Interviewer: The target is a DUF3658 domain-containing protein from Variovorax: MPRRCKVFGRIWPEADVHPGHASWGFRTMTDNDTFDTELSPAEREQVARLPESDLALIDAALLSQVTGQWRKVARVVGMAMLSMPDHTEDVPDAFFARRVALLVESGRLESQGDLRRMRFSEVRWRSA

The starting nanobody, numbered sequentially along its chain, is: EVQLVESGGGLVQAGGSLRLSCVASGITDDDSIVAWYRQPPGNERDWVATIFGDIAKLADSVKGRFTVSRDNAKNTLYLQMNSLEPEDTATYYCWDFDNNIWGQGTLVTVSS

Predicted starting complex, target first:
């Protein structure tokens, strides 16, 4: 199994830092060339193995964090991940973000902004 | 702009304790999701703990030895580390998940 961030499921890319190089300040540059919804090859294999019961738990956790007010997708994702049982703690935040996009596509949620960038998009319950 | 600054790292003998602080400045939410990560020398960064309000989760490797707390009046997240082991040697980072902001880290060295 590849090493993972347990709560958010993301493997933090090792910075391209040579031994003895003391440039942590280089890491303050955003390396956001990819969308928040992208999965690494290892992450894709992991989520492909999730049973439907775990998908239902993830969707339920996400929906429980949505209100009638616009809320940042990042907050919805982070709160859902915190509410999940331990056996799903390795599921990456990118997969949760993909599930949000699916819930919008299915008509459950309204969205604004770019759903591929969870800190630049918002969701709420669809108005009746 | 939100900035995070870690402090409290240092050299400590195995079995000892340290308390790390992560001070947030700038415009912050009192209820941001904030986490501790650590990067052992030559290894990938590992998740340590996450806190939101009164909800806290810790990695299995540190449960029972570490606790996480926050003081909203000081905009400070704490990591209390007890019963330290040499395997806890790492640079410790705090991360504001809501804003995707990392601190610069504080080095903890645990000697045997």
């Amino acid at each position: 199994m590849p090493r993972r961030c347990k709560v958010f499921g993301r493997i933090w890319p090792e910075a391209d830092v040579h031994p003895g190089h003391a440039s942590w300040g280089f890491r303050t540059m955003t390396d956001n060339d990819t969308f928040d919804t992208e999965l690494s090859p290892a992450e894709r294999e992991q989520v492909a193995r999730l049973p439907e019961s775990d998908l239902a738990l993830i969707d339920a956790a996400l929906l429980s964090q949505v209100t009638g007010q616009w809320r940042k997708v990042a907050r919805v994702v982070g709160m859902a991940m915190l509410s999940m049982p331990d056996h799903t703690e390795d599921v990456p935040d990118a997969f949760f973000a993909r599930r949000v996009a699916l819930l919008v596509e299915s008509g459950r949620l309204e969205s604004q902004g770019d759903l591929r960038r969870m800190r630049f998009s918002e969701v709420r319950w669809r108005s009746a | 702009e939100v900035q995070l600054v870690e402090s409290g790292g240092g050299l400590v003998q195995a079995g000892g304790s340290l308390r790390l602080s992560c001070v947030a400045s700038g415009i912050t939410d009192d209820d941001s999701i904030v986490a501790w990560y650590r990067q052992p020398p030559g290894n990938e960064r590992d998740w340590v703990a996450t806190i939101f309000g009164d909800i806290a989760k810790l990695a299995d490797s540190v449960k029972g030895r570490f606790t996480v707390s926050r003081d909203n009046a000081k905009n400070t997240l704490y990591l209390q580390m007890n019963s330290l082991e040499p395997e806890d040697t790492a640079t410790y980072y705090c991360w504001d998940f809501d804003n995707n902001i990392w601190g610069q880290g504080t080095l903890v060295t645990v000697s045997s």

Where does it sit?

Designer: Its CDR loops meet the target's helical stretch from A74 to L82, plus loop residues including F8 and R119. All structures and binding outcomes here are computed, not measured.

Interviewer: The first candidate makes W95V and F97V in CDR3. Both old rings touch target F8, and F97 also contacts A74, G78, M118 and R119.

Designer: Predicted affinity falls sharply, and no reliable pose emerges. Valines probably cannot fill the space of these aromatic rings.

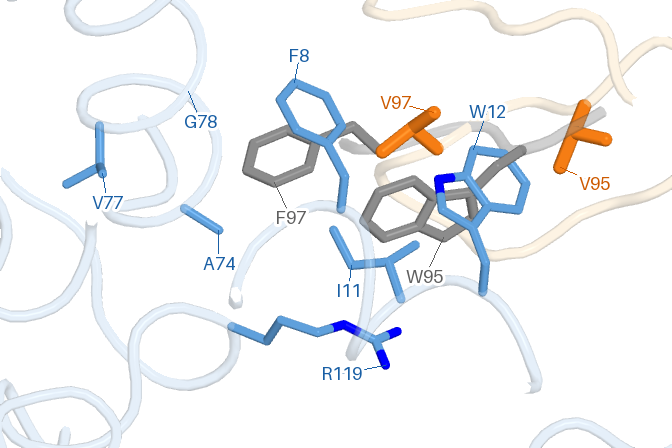
W95V and F97V near target F8, A74 and G78, with old side chains gray, new ones orange and target residues blue. Each close-up shows one of several predicted models, with close polar atoms joined by dashes; the text follows the consensus of the predictions, so the two can differ.

Interviewer: What about F97W with K57F, replacing a CDR2 lysine that hydrogen-bonds to target M84's backbone?

Designer: It ranks far lower, with no dependable placement. Phenylalanine cannot donate that bond, and tryptophan may crowd F97's space.

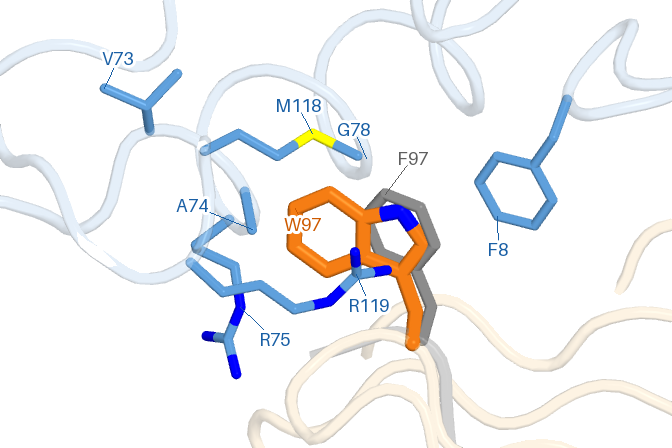
F97W laid onto the earlier pose, near target F8, A74 and M118.

Interviewer: And V34M in CDR1 with I55L in CDR2? Neither old residue steadily touches the target.

Designer: Predicted affinity rises, and this becomes the baseline. The new residues also lack steady contacts, but the pose shifts, and binder I33 and D98 now pack against target R75. The benefit seems indirect.

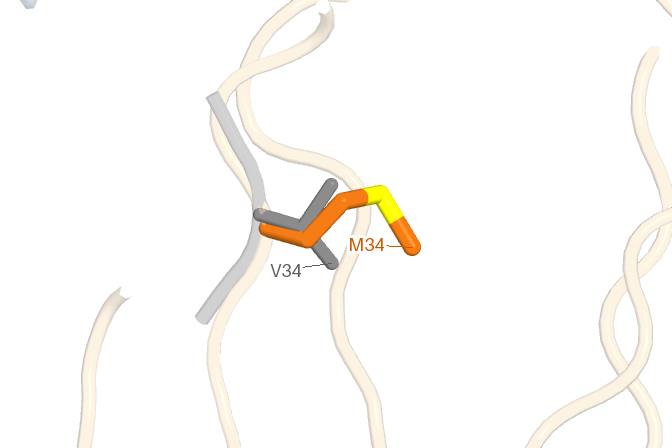
V34M, with no target residue close enough to draw.

Interviewer: Next, F97V accompanies D31E in CDR1, where D31 makes a backbone hydrogen bond with target R75.

Designer: The model finds this much less likely to bind and cannot place it confidently. Losing F97's ring is again a suspect, though glutamate may contribute.

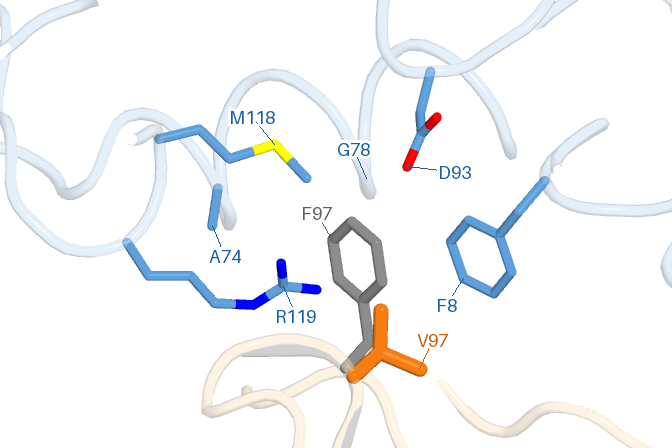
F97V laid onto the earlier pose, near target F8, G78 and M118.

Interviewer: How about S32L and T50N? S32 grazes target R75, and T50 rests against L82.

Designer: That scores far below the baseline. The pose shifts, yet both contacts persist, so they don't explain the drop.

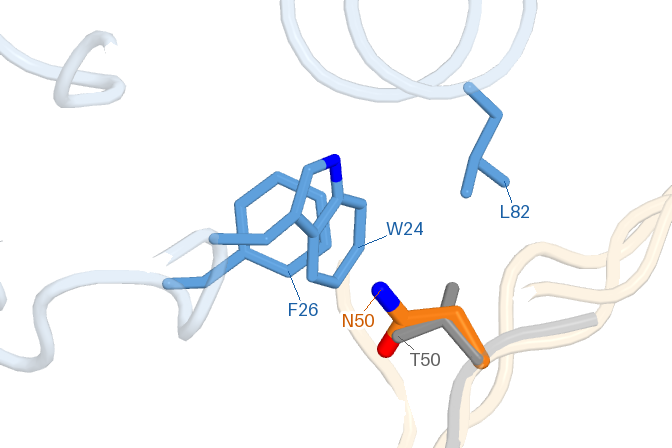
T50N near target W24, F26 and L82, with the old binder laid onto the new pose.

Interviewer: What of D29Q and N100Q? D29 forms a salt bridge with target R75, and N100 lies against R119.

Designer: The modelled interaction gets much weaker, leaving no trustworthy pose. Neutral glutamine cannot keep the salt bridge, which may be part of the cost.

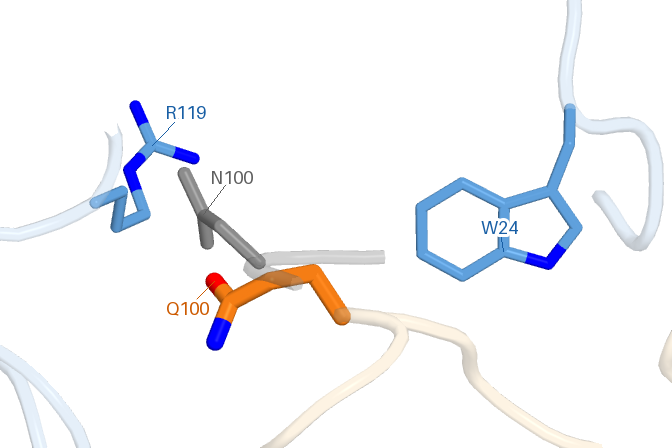
N100Q near target W24 and R119.

Interviewer: Then CDR2 takes F52G and A56T. F52 packs against target M79 and L82, while A56 has no steady contact.

Designer: This ranks higher and is the new baseline. G52 only brushes those residues and T56 has no steady partner. In the shifted pose, however, binder L55 meets L82 and S83, and K57 regains its bond to M84's backbone. Removing the ring may let the loop settle differently, though either change could be responsible.

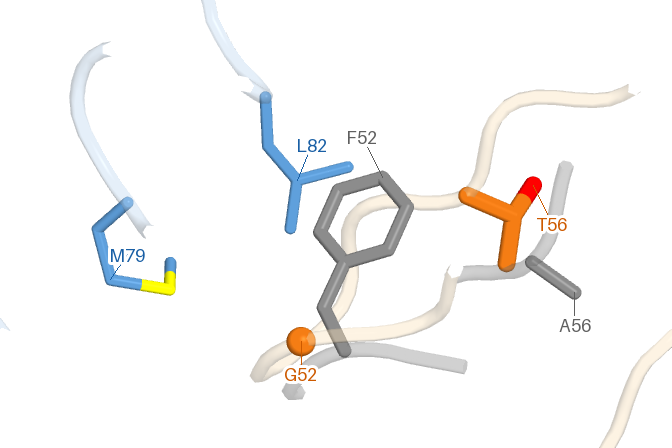
F52G and A56T near target M79 and L82.

Interviewer: Suppose G52R replaces that glycine, and N100H alters the residue against target R119?

Designer: Predicted affinity falls steeply, and the placement is uncertain. Arginine plausibly suits nonpolar M79 and L82 poorly, but histidine's part is unknown.

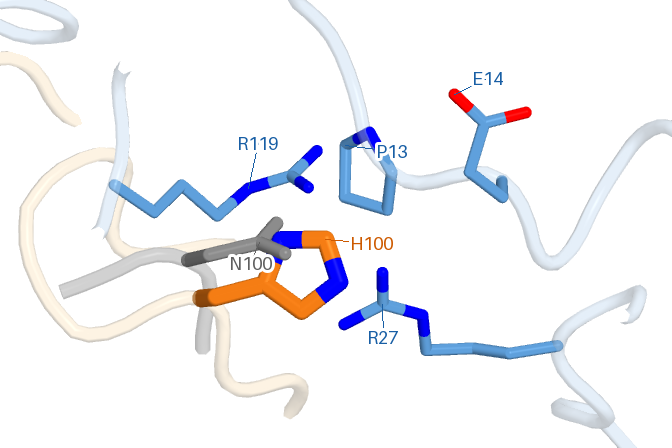
N100H near target E14, R27 and R119.

Interviewer: And T28D with D98E? T28 has no steady contact, while D98 salt-bridges target R75 and makes a backbone hydrogen bond with R119.

Designer: It ranks about level, so the baseline stays. D28 finds no steady partner. E98 packs against R75 and keeps the salt bridge, though the R119 bond goes, as does a bridge from binder K57 to target E89. Retaining the charge may be what matters.

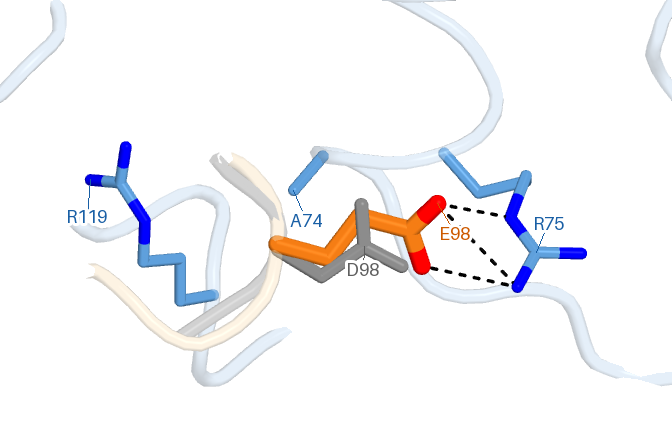
D98E near target A74, R75 and R119.

Interviewer: What about G52S with K57I? G52 skims target M79 and L82, and K57 engages L82, M84 and E89.

Designer: It ranks far lower, without a convincing pose. Isoleucine can supply neither lysine's hydrogen bond nor its charge, a likely cost whatever serine does.

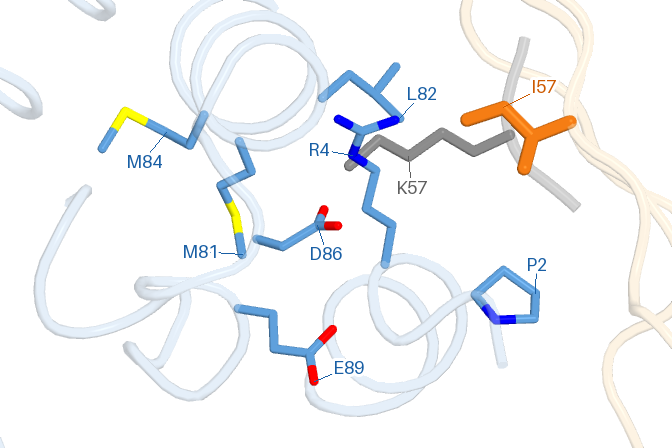
K57I near target L82, M84 and E89.

Interviewer: Now I33M and D98S. I33 touches target R75, G78 and M79, and D98 pairs with R75.

Designer: The modelled interaction gets weaker. M33 contacts V7, G78 and L82 in a shifted pose, and S98 keeps the R119 bond but loses the salt bridge. Binder D31 gains a bridge to R75, but W95 and F97 leave target F8, and K57 loses M84. Both the lost charge and the rearranged packing could matter.

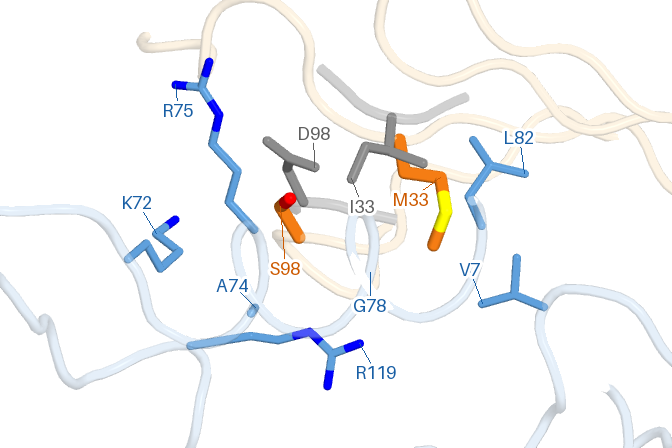
I33M and D98S near target V7, R75, L82 and R119.

Interviewer: And G52R with F97K, at the positions beside target M79 and F8 respectively?

Designer: By the model, binding is far less likely, and no pose is credible. Both changes put positive charge against largely nonpolar surfaces, probably a poor match.

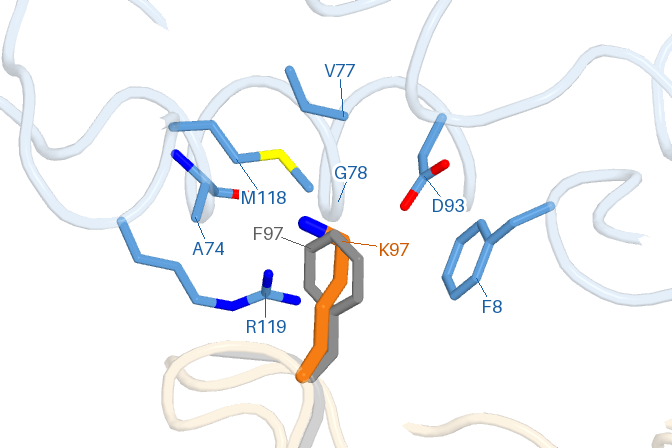
F97K laid onto the earlier pose, near target F8, M118 and R119.

Interviewer: How do G53N and L55W fare? G53 grazes target M79, and L55 lies against L82 and S83.

Designer: They score well below the baseline, with no reliable pose. The added bulk may not fit between CDR2 and the helix.

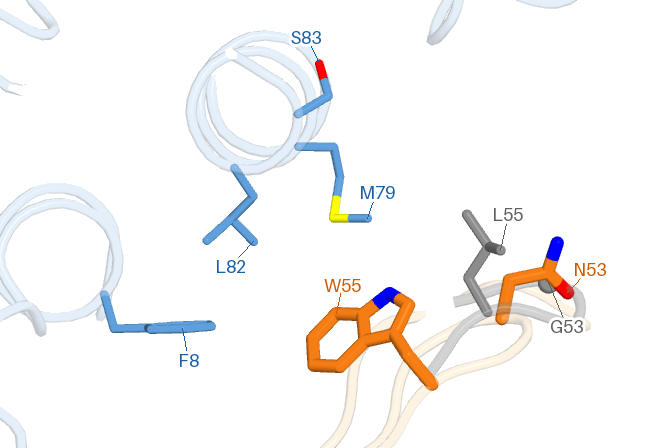
G53N and L55W near target M79, L82 and S83.

Interviewer: What if L55N and D98N replace the leucine on target L82 and S83 and the aspartate on R75?

Designer: Predicted affinity falls. N55 keeps only L82, and N98 holds R119 without bridging to R75. Binder D29 and K57 also lose their salt bridges, while D31 and D46 gain bridges to target R75 and R3. As with serine, neutralizing position 98 looks costly, though neither substitution appears alone.

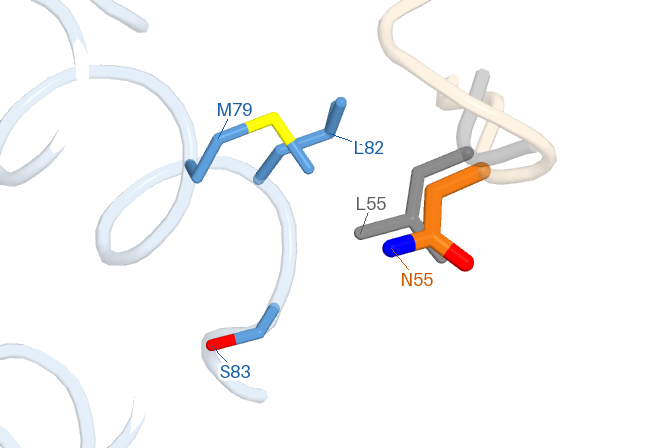
L55N near target M79, L82 and S83.

Interviewer: Consider G52I and L55F, where both old residues touch target L82.

Designer: The modelled interaction weakens greatly, and the pose is unresolved. Hydrophobic character evidently isn't enough. Since the starting design accommodates F52, the trouble may be this combination's shape rather than size at 52 alone.

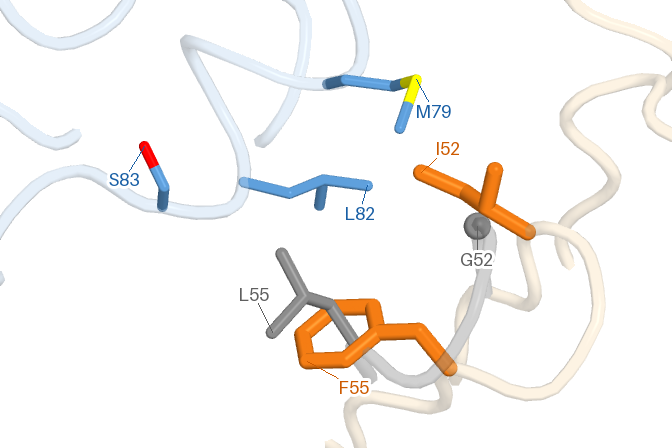
G52I and L55F near target M79, L82 and S83.

Interviewer: And D31G with G52K? D31 has its backbone bond with target R75, and G52 lightly touches M79 and L82.

Designer: It ranks much lower and cannot be placed with confidence. Removing an acid and adding a base near R75 may be electrostatically unfavorable.

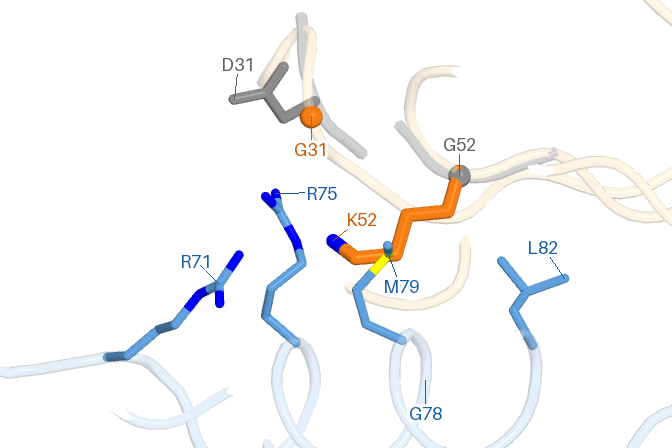
D31G and G52K laid onto the earlier pose, near target R75, M79 and L82.

Interviewer: What about G53S and D98E, changing the glycine that brushes target M79 and the aspartate paired with R75?

Designer: Predicted affinity is about unchanged, and the baseline stands. S53 packs against M79 and E98 keeps the salt bridge, while the shifted pose separates binder W95 from F8 and F97 from G78. Gains and losses may cancel.

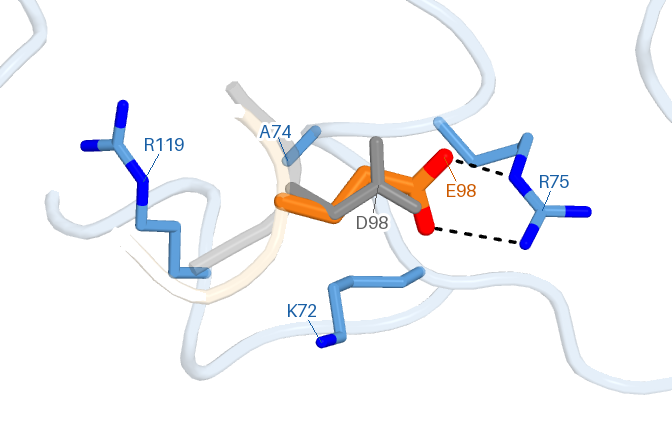
D98E near target A74, R75 and R119.

Interviewer: Which design is best overall?

Designer: The one carrying V34M, I55L, F52G and A56T. It ranks far higher than the start, with a moderately confident predicted interface: EVQLVESGGGLVQAGGSLRLSCVASGITDDDSIMAWYRQPPGNERDWVATIGGDLTKLADSVKGRFTVSRDNAKNTLYLQMNSLEPEDTATYYCWDFDNNIWGQGTLVTVSS

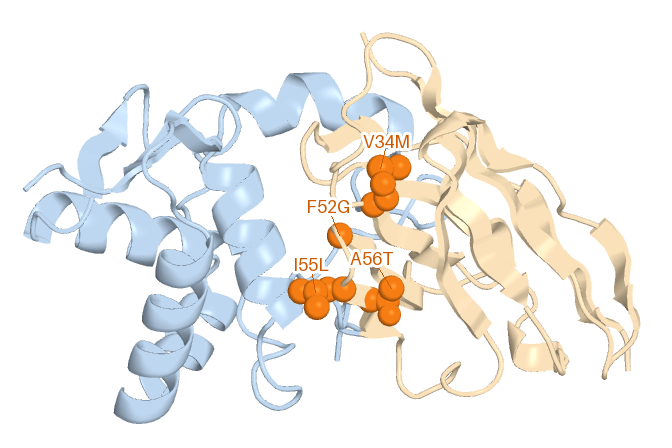
The final complex, with the target pale blue, the binder pale orange and changed side chains as orange spheres.

Interviewer: What does this target want from a binder?

Designer: The predictions favor aromatic rings against target F8, supplied by W95 and F97, and acidic residues around target R75. These are D29, D31 and D98, with glutamate tolerated at 98. Along the target's helix, they favor modest side chains: I33 on G78 and M79, T50 on L82, and L55 on L82 and S83, with glycine at 52. Binder K57 offers a donor for M84's backbone and a positive charge for E89.

They disfavor replacing F97 or K57, neutralizing the acids, putting positive charge at 52 and placing large rings at 55. Because the changes all come in pairs, each single-position preference remains an inference.